User: The target is an antibiotic biosynthesis monooxygenase from Enterobacterales. The site spans a helix and a neighbouring strand, mixing greasy side chains with charges and backbone groups. How can a minibinder cover the former while giving the latter polar partners?

Target: MALWQATFIFEKREYDDEFYALNKQIEQATLQSTGYLGMDSFRSADGKRLINNYYWSEREGMDASINDAHHLQAKQKSTQWIAGYQVIIAQIESTHNHQLEHPLQSFSHR

Starting binder: MDALQAELLAEVQAEAGADYRVEAEELFATDRPMPPLRNRQPFDGDSPDHPAYVIYERRRDPATGLYRTFWLSPYRR

The two are predicted to dock like this:
């Protein structure tokens, strides 16, 4: 069984009500995607850079989340909300966890 | 609101504290077996209208056998 990860690295510009409404729809659609395991989120020390990691046990769910119409729409309008971004899509070769709460913690011995 | 949703709301409300009012909604339920999940996700607000974070949680309902997924949003009072 393969594990999949999408990582979004971005720097904010400014969020408005349209962003919050659209982002809620995106995140709720991701929650319903096949095989979704959860996410974790980090900030750089100066707070300017955000790193969001999402995990799936099924590629189909990851692909559906990435290609969601609301998500694509947010990317197209992103210049008012996001100063820049990097996306990384990966299949996880291996994972190991020791006493850390994490979306992949139940898979560390597979 | 049923007993499972009320229990989860009370837990998240206690965590968030008195400066916040937590709202809960059920997003979906499935009979497909899934592990329990609880995740805190940044939402980057912090106002009466936009929360700083949200909690989403999946629990198996013992009464129905369904795996139910909830979205819980603390709003600053």
């Amino acid at each position: 069984m393969a594990l999949w990860q999408a990582t979004f690295i971005f720097e904010k510009r400014e969020y408005d009500d349209e962003f919050y409404a659209l982002n809620k729809q995106i995140e709720q659609a991701t929650l319903q995607s096949t095989g979704y395991l959860g996410m974790d989120s980090f900030r750089s020390a100066d707070g300017k850079r955000l790193i969001n990691n999402y995990y799936w046990s099924e590629r189909e769910g990851m692909d559906a989340s990435i290609n969601d119409a609301h998500h694509l729409q947010a990317k197209q309008k992103s210049t008012q909300w996001i100063a820049g971004y990097q996306v990384i899509i990966a299949q996880i070769e291996s994972t190991h966890n020791h006493q850390l709460e994490h979306p992949l913690q139940s898979f560390s011995h597979r | 609101m049923d007993a499972l949703q009320a229990e989860l709301l009370a837990e998240v409300q206690a965590e968030a504290g008195a400066d916040y009012r937590v709202e809960a909604e059920e997003l979906f339920a499935t009979d497909r077996p899934m592990p329990p999940l609880r995740n805190r996700q940044p939402f980057d607000g912090d106002s009466p209208d936009h929360p700083a974070y949200v909690i989403y949680e999946r629990r198996r309902d013992p009464a129905t056998g369904l795996y139910r997924t909830f979205w819980l949003s603390p709003y600053r009072r």

Model: Every structure and binding effect here is a computed prediction, with no laboratory measurement behind it. Initially, binder Phe28 and Tyr56 cover target Leu31, while binder Asn39 and Gln41 hydrogen-bond to the target's Met39 backbone and Glu27, respectively. Binder Asp44 forms salt bridges with target Lys12 and Arg43, and binder Glu25 with target Lys24.

User: What do N39H and Q41R do to affinity in the first trial?

Model: They raise predicted affinity, giving the current lead. Binder His39 gives up the backbone hydrogen bond but rests against target Tyr36 as well as Met39. Binder Arg41 turns the hydrogen bond with target Glu27 into a salt bridge. Either edit could be responsible.

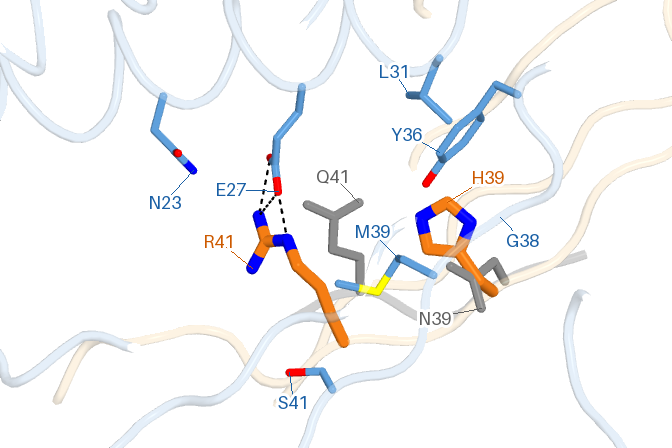
N39H and Q41R near target Glu27, Tyr36 and Met39, with old side chains gray, new ones orange and target residues blue. In every panel, a dashed line is a polar contact in that particular model; the text counts only contacts that most of the models share.

User: Is binding impaired by M34R?

Model: Yes, severely, in the prediction. Binder Met34 lies against target Gln32, whereas arginine hydrogen-bonds to the target's Leu31 backbone, and binder Arg32 loses its bond to target Gln32. The new bond apparently cannot repay those losses.

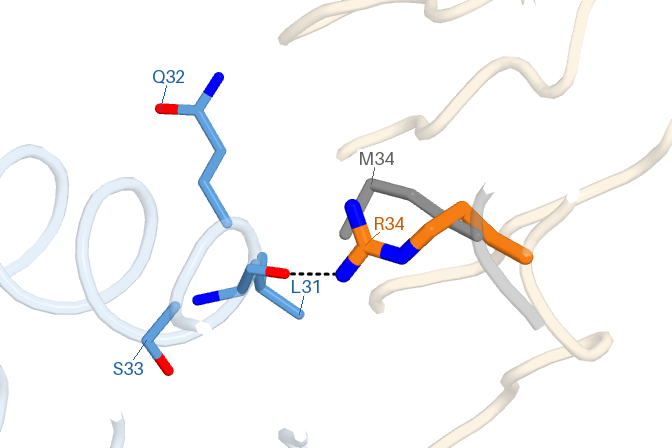
M34R beside target Leu31 and Gln32.

User: Give a verdict on P42Y, D46R and W71R: tighter, looser, or the same?

Model: Far looser, as modelled, with no reliable placement. In the current lead, binder Asp46 pairs with target Lys12 and binder Trp71 touches target Lys24, so the arginines may bring charge repulsion.

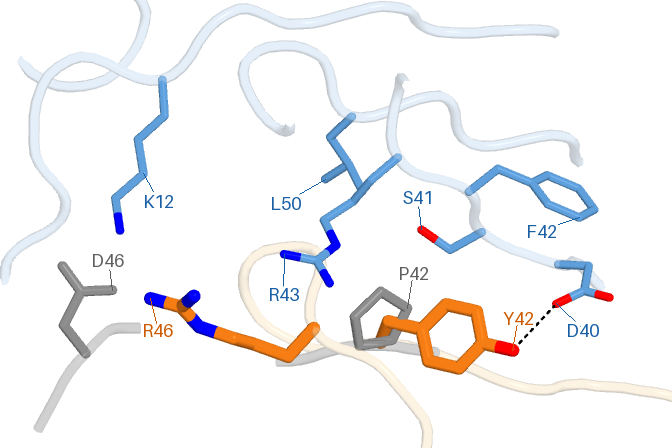
P42Y and D46R with target Lys12, Ser41 and Arg43.

User: If the binder carried R41Q and P42L, would binding get stronger?

Model: Yes, it is predicted to, and both edits stay. Binder Gln41 trades the salt bridge for a hydrogen bond to target Asn23. Binder Leu42 reaches target Phe42 and makes a backbone hydrogen bond to target Ser41. Leucine has the backbone NH that proline lacks, which may help along a strand.

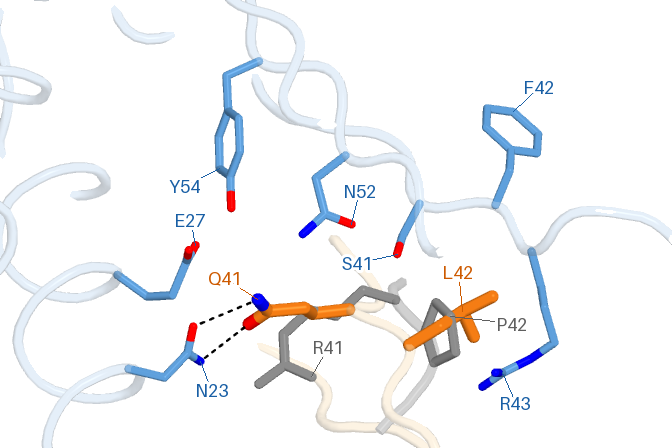
R41Q and P42L near target Asn23, Glu27, Ser41 and Phe42.

User: What do P35A, H39S and F43L do to affinity?

Model: Computed affinity rises, making this the current lead. Binder Ser39 restores the hydrogen bond to the target's Met39 backbone. Binder Leu43 sheds phenylalanine's packing against the target helix but bonds through its backbone to target Tyr20, while binder Ala35 only grazes the surface. Their contributions cannot be separated.

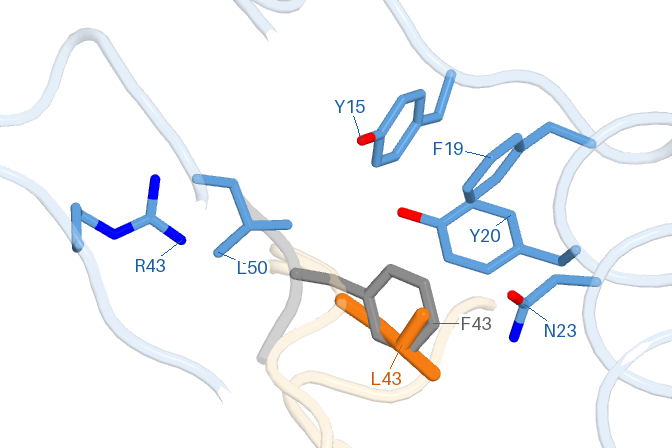
F43L among target Phe19, Tyr20 and Asn23.

User: Do F28R and R38Y impair binding?

Model: Yes, heavily, by prediction, and no dependable complex emerges. Binder Arg38 has little contact to lose, so putting a charge where binder Phe28 covers target Leu31 seems the likelier cause.

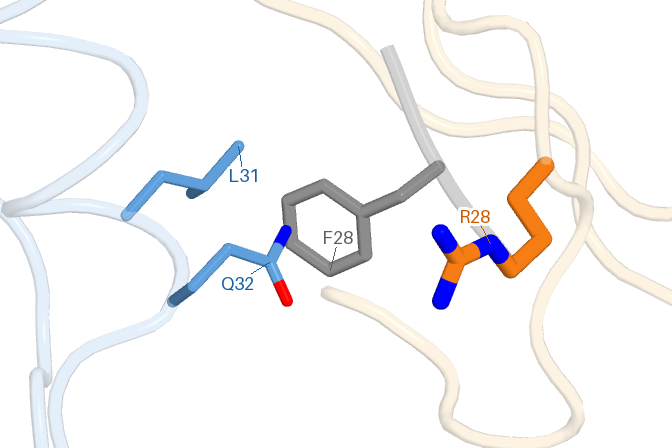
F28R beside target Leu31 and Gln32.

User: Tighter, looser, or the same with S39I and Q41R?

Model: Much looser, as computed. Binder Ile39 touches target Tyr36, Gly38 and Met39 but has no hydroxyl for serine's hydrogen bond. Binder Arg41 regains the salt bridge to target Glu27, while binder Met34 and Leu37 lose packing. The bulkier pair may disturb the strand's fit.

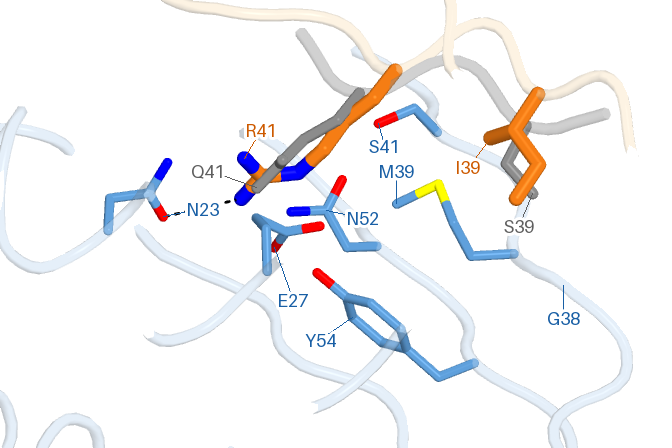
S39I and Q41R near target Glu27, Gly38 and Met39.

User: Would H50E with Y56W strengthen binding?

Model: No, it is expected to weaken. Binder Glu50 loses histidine's hydrogen bond to target Asp17 and may repel that acid. Binder Trp56 adds contact with target Lys24, but binder Leu27 lets go of target Gln28.

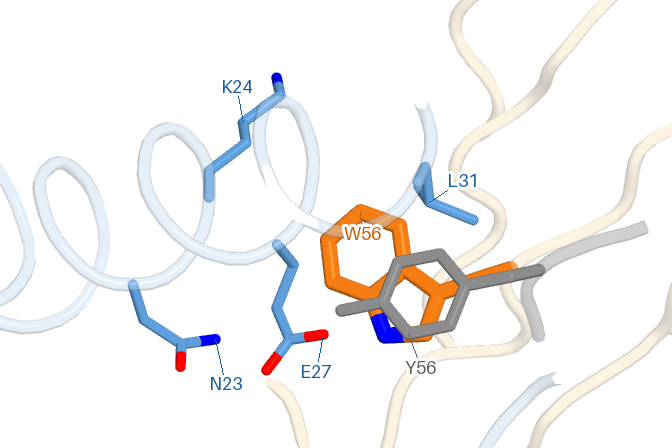
Y56W with target Lys24, Glu27 and Leu31.

User: What happens to affinity with L42F, L43Y and R58K?

Model: Predicted affinity falls sharply. Binder Phe42 exchanges target Leu50 for Arg43, and binder Tyr43 hydrogen-bonds to target Asn23. Binder Lys58 loses arginine's bond to the target's Leu31 backbone, and binder Leu37 loses packing there too, which may outweigh the gains.

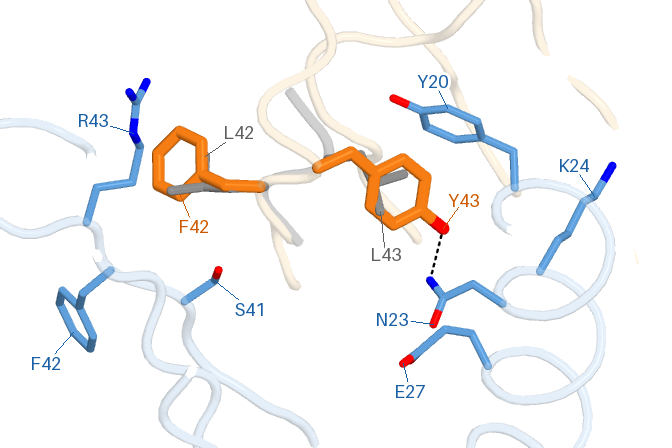
L42F and L43Y near target Tyr20, Asn23, Phe42 and Arg43.

User: Is binding impaired by Y56S?

Model: Not at all; modelled binding is enhanced, and the edit joins the current lead. Binder Ser56 still touches target Leu31 but leaves Glu27, and binder Arg40 gains a backbone-to-backbone hydrogen bond with target Ser41. Removing the ring plausibly lets the strands settle together.

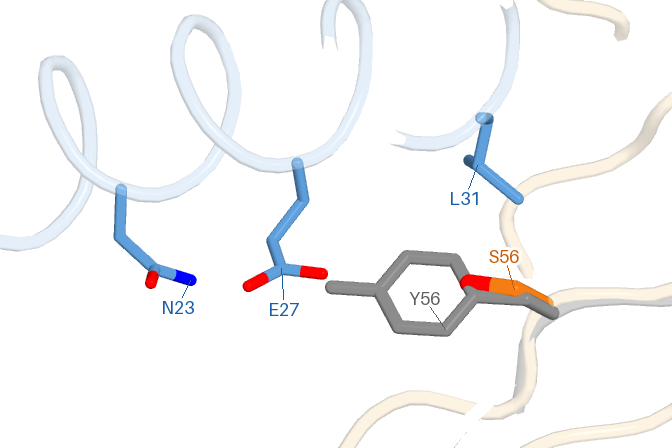
Y56S beside target Glu27 and Leu31.

User: Your verdict on L27V, F28D and M34N?

Model: Far looser, the prediction says. Binder Val27 moves its contact from target Gln28 to Leu31, but binder Asp28 and Asn34 exchange packing around target Leu31 and Gln32 for backbone hydrogen bonds. Small polar groups probably cover this patch poorly.

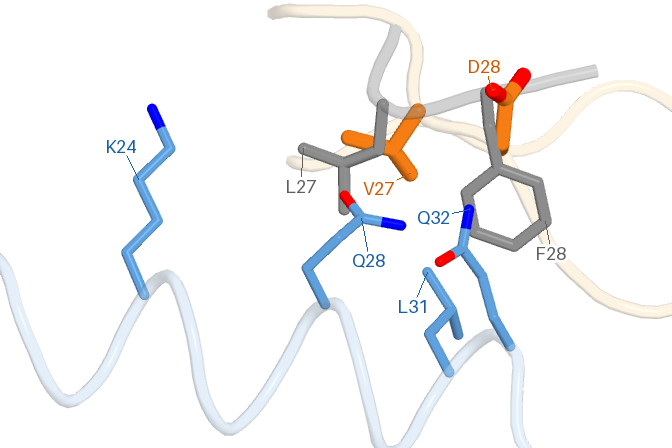
L27V and F28D near target Gln28, Leu31 and Gln32.

User: With A35R and Q41M, would binding get stronger?

Model: No, it is predicted to weaken greatly, leaving the binder's position uncertain. Methionine cannot reproduce binder Gln41's hydrogen bond to target Asn23, and binder Arg35 might crowd target Tyr36, though both reasons are conjecture.

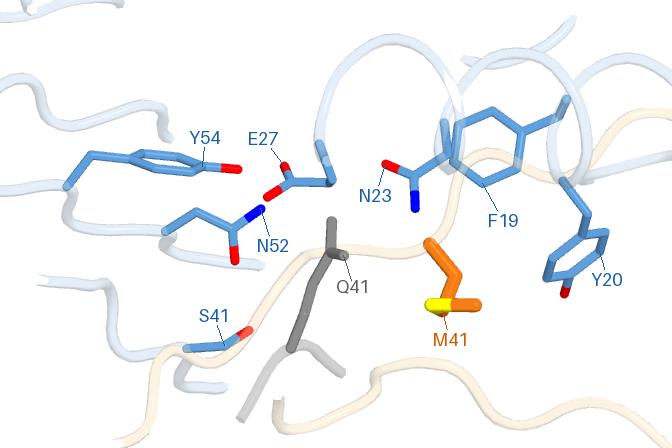
Q41M laid onto the earlier design's pose, near target Asn23 and Glu27.

User: How do F28W, S39Q and L42M affect affinity?

Model: They lower computed affinity steeply. All replace binder residues in contact with the target, at its Leu31, Met39 and Ser41 respectively. Without a trustworthy bound structure, contacts cannot identify the cause.

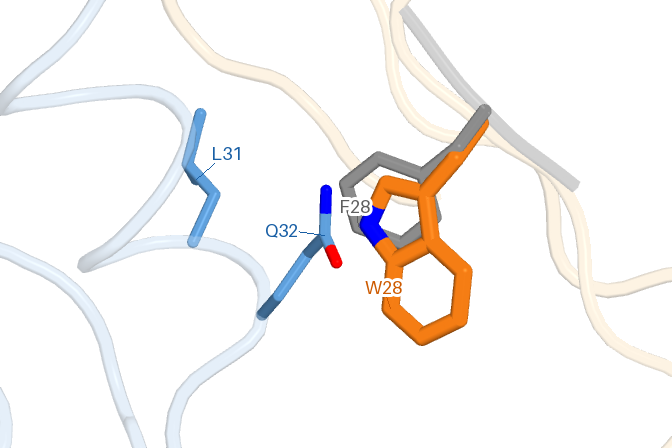
F28W overlaid on the earlier design's pose, beside target Leu31 and Gln32.

User: Does binding suffer with E25D and D44E?

Model: Yes, badly, as modelled. Both charges remain, yet the binder shifts and these residues lose their salt bridges to target Lys24, Lys12 and Arg43. Side-chain length appears to matter alongside charge.

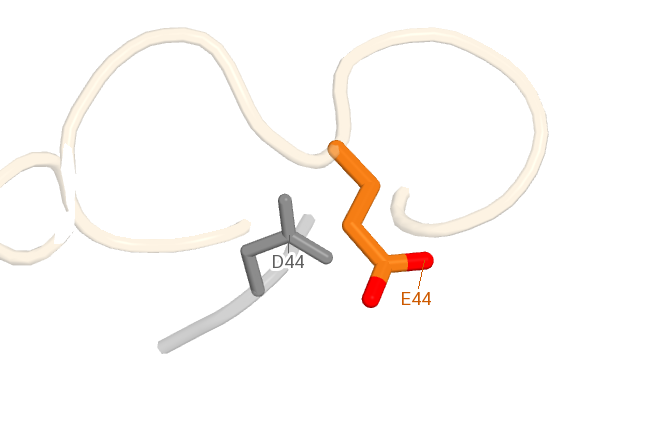
D44E with the old binder laid onto the new pose and no target residue close enough to draw.

User: Tighter, looser, or unchanged with S39D and R58K?

Model: Much looser in the prediction, with the binder sitting differently. Its hydrogen bonds to the target's Met39 and Leu31 backbones both disappear. Aspartate cannot donate as serine does, and lysine offers fewer bonding geometries than arginine, so either may contribute.

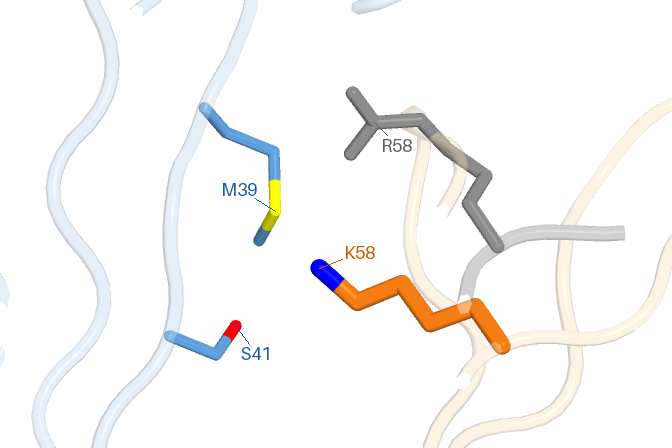
R58K near target Met39 and Ser41, with the old binder laid onto the new pose.

User: Would Q41R alone make binding stronger?

Model: No, predicted binding weakens greatly. Binder Arg41 keeps the bond to target Asn23 and adds a salt bridge to Glu27, but the binder shifts, losing backbone bonds to target Ser41 and Tyr20. Arginine seems to suit this arrangement poorly; its earlier gain may reflect N39H or the different surroundings.

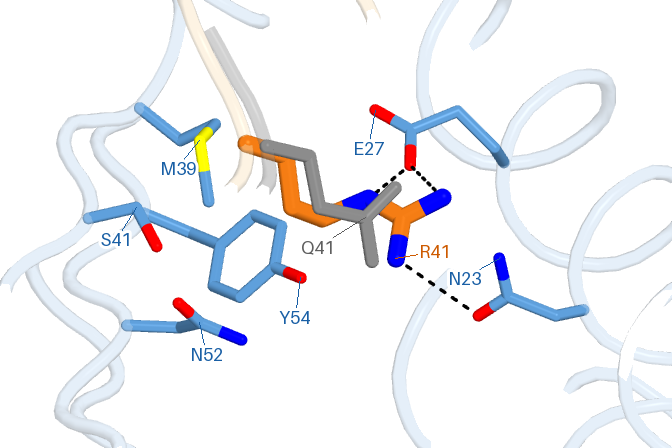
Q41R among target Asn23, Glu27, Met39 and Ser41.

User: What do L27F, L43V and R58F do to affinity?

Model: Expected affinity drops a long way. Binder Phe27 touches more of the target helix, and binder Val43 rests on target Tyr20 instead of Phe19. Binder Phe58 cannot hydrogen-bond to the target's Leu31 backbone, and binder Leu37 loses its former packing, perhaps displaced by the new rings.

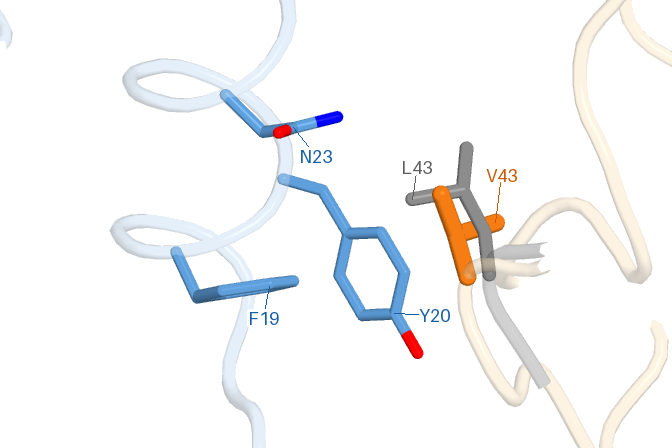
L43V near target Phe19, Tyr20 and Asn23.

User: Which design is best overall, and what does this target want?

Model: The current lead, carrying P35A, N39S, P42L, F43L and Y56S, is predicted to bind far better than the start, with a confidently modelled interface.

Final binder: MDALQAELLAEVQAEAGADYRVEAEELFATDRPMAPLRSRQLLDGDSPDHPAYVISERRRDPATGLYRTFWLSPYRR

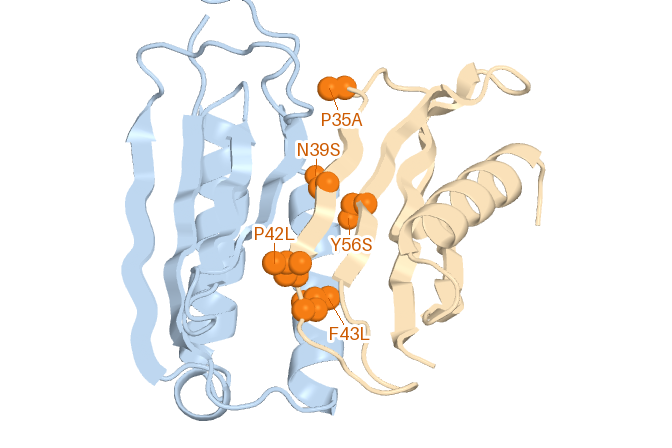
The final complex, target pale blue and binder pale orange, with side chains that differ from the start as orange spheres.

The predictions favor a binder strand hydrogen-bonded along target Met39 to Ser41, with a small donor at binder position 39, neutral glutamine at 41 and leucines at 42 and 43. They favor hydrophobic cover from binder Leu27, Phe28, Met34 and Leu37 around target Leu31, with a small residue at binder position 56. The preferred design also keeps binder Glu25 and Asp44 opposite positive charges, His50 bonded to target Asp17, and binder Arg58 bonded to the target backbone.

Only Met34, Gln41 and Ser56 in the binder have support from single edits; the rest is inferred from combinations. The predictions argue against charging the hydrophobic patch, resizing the paired acids, or adding bulk or a salt bridge at the expense of backbone hydrogen bonds.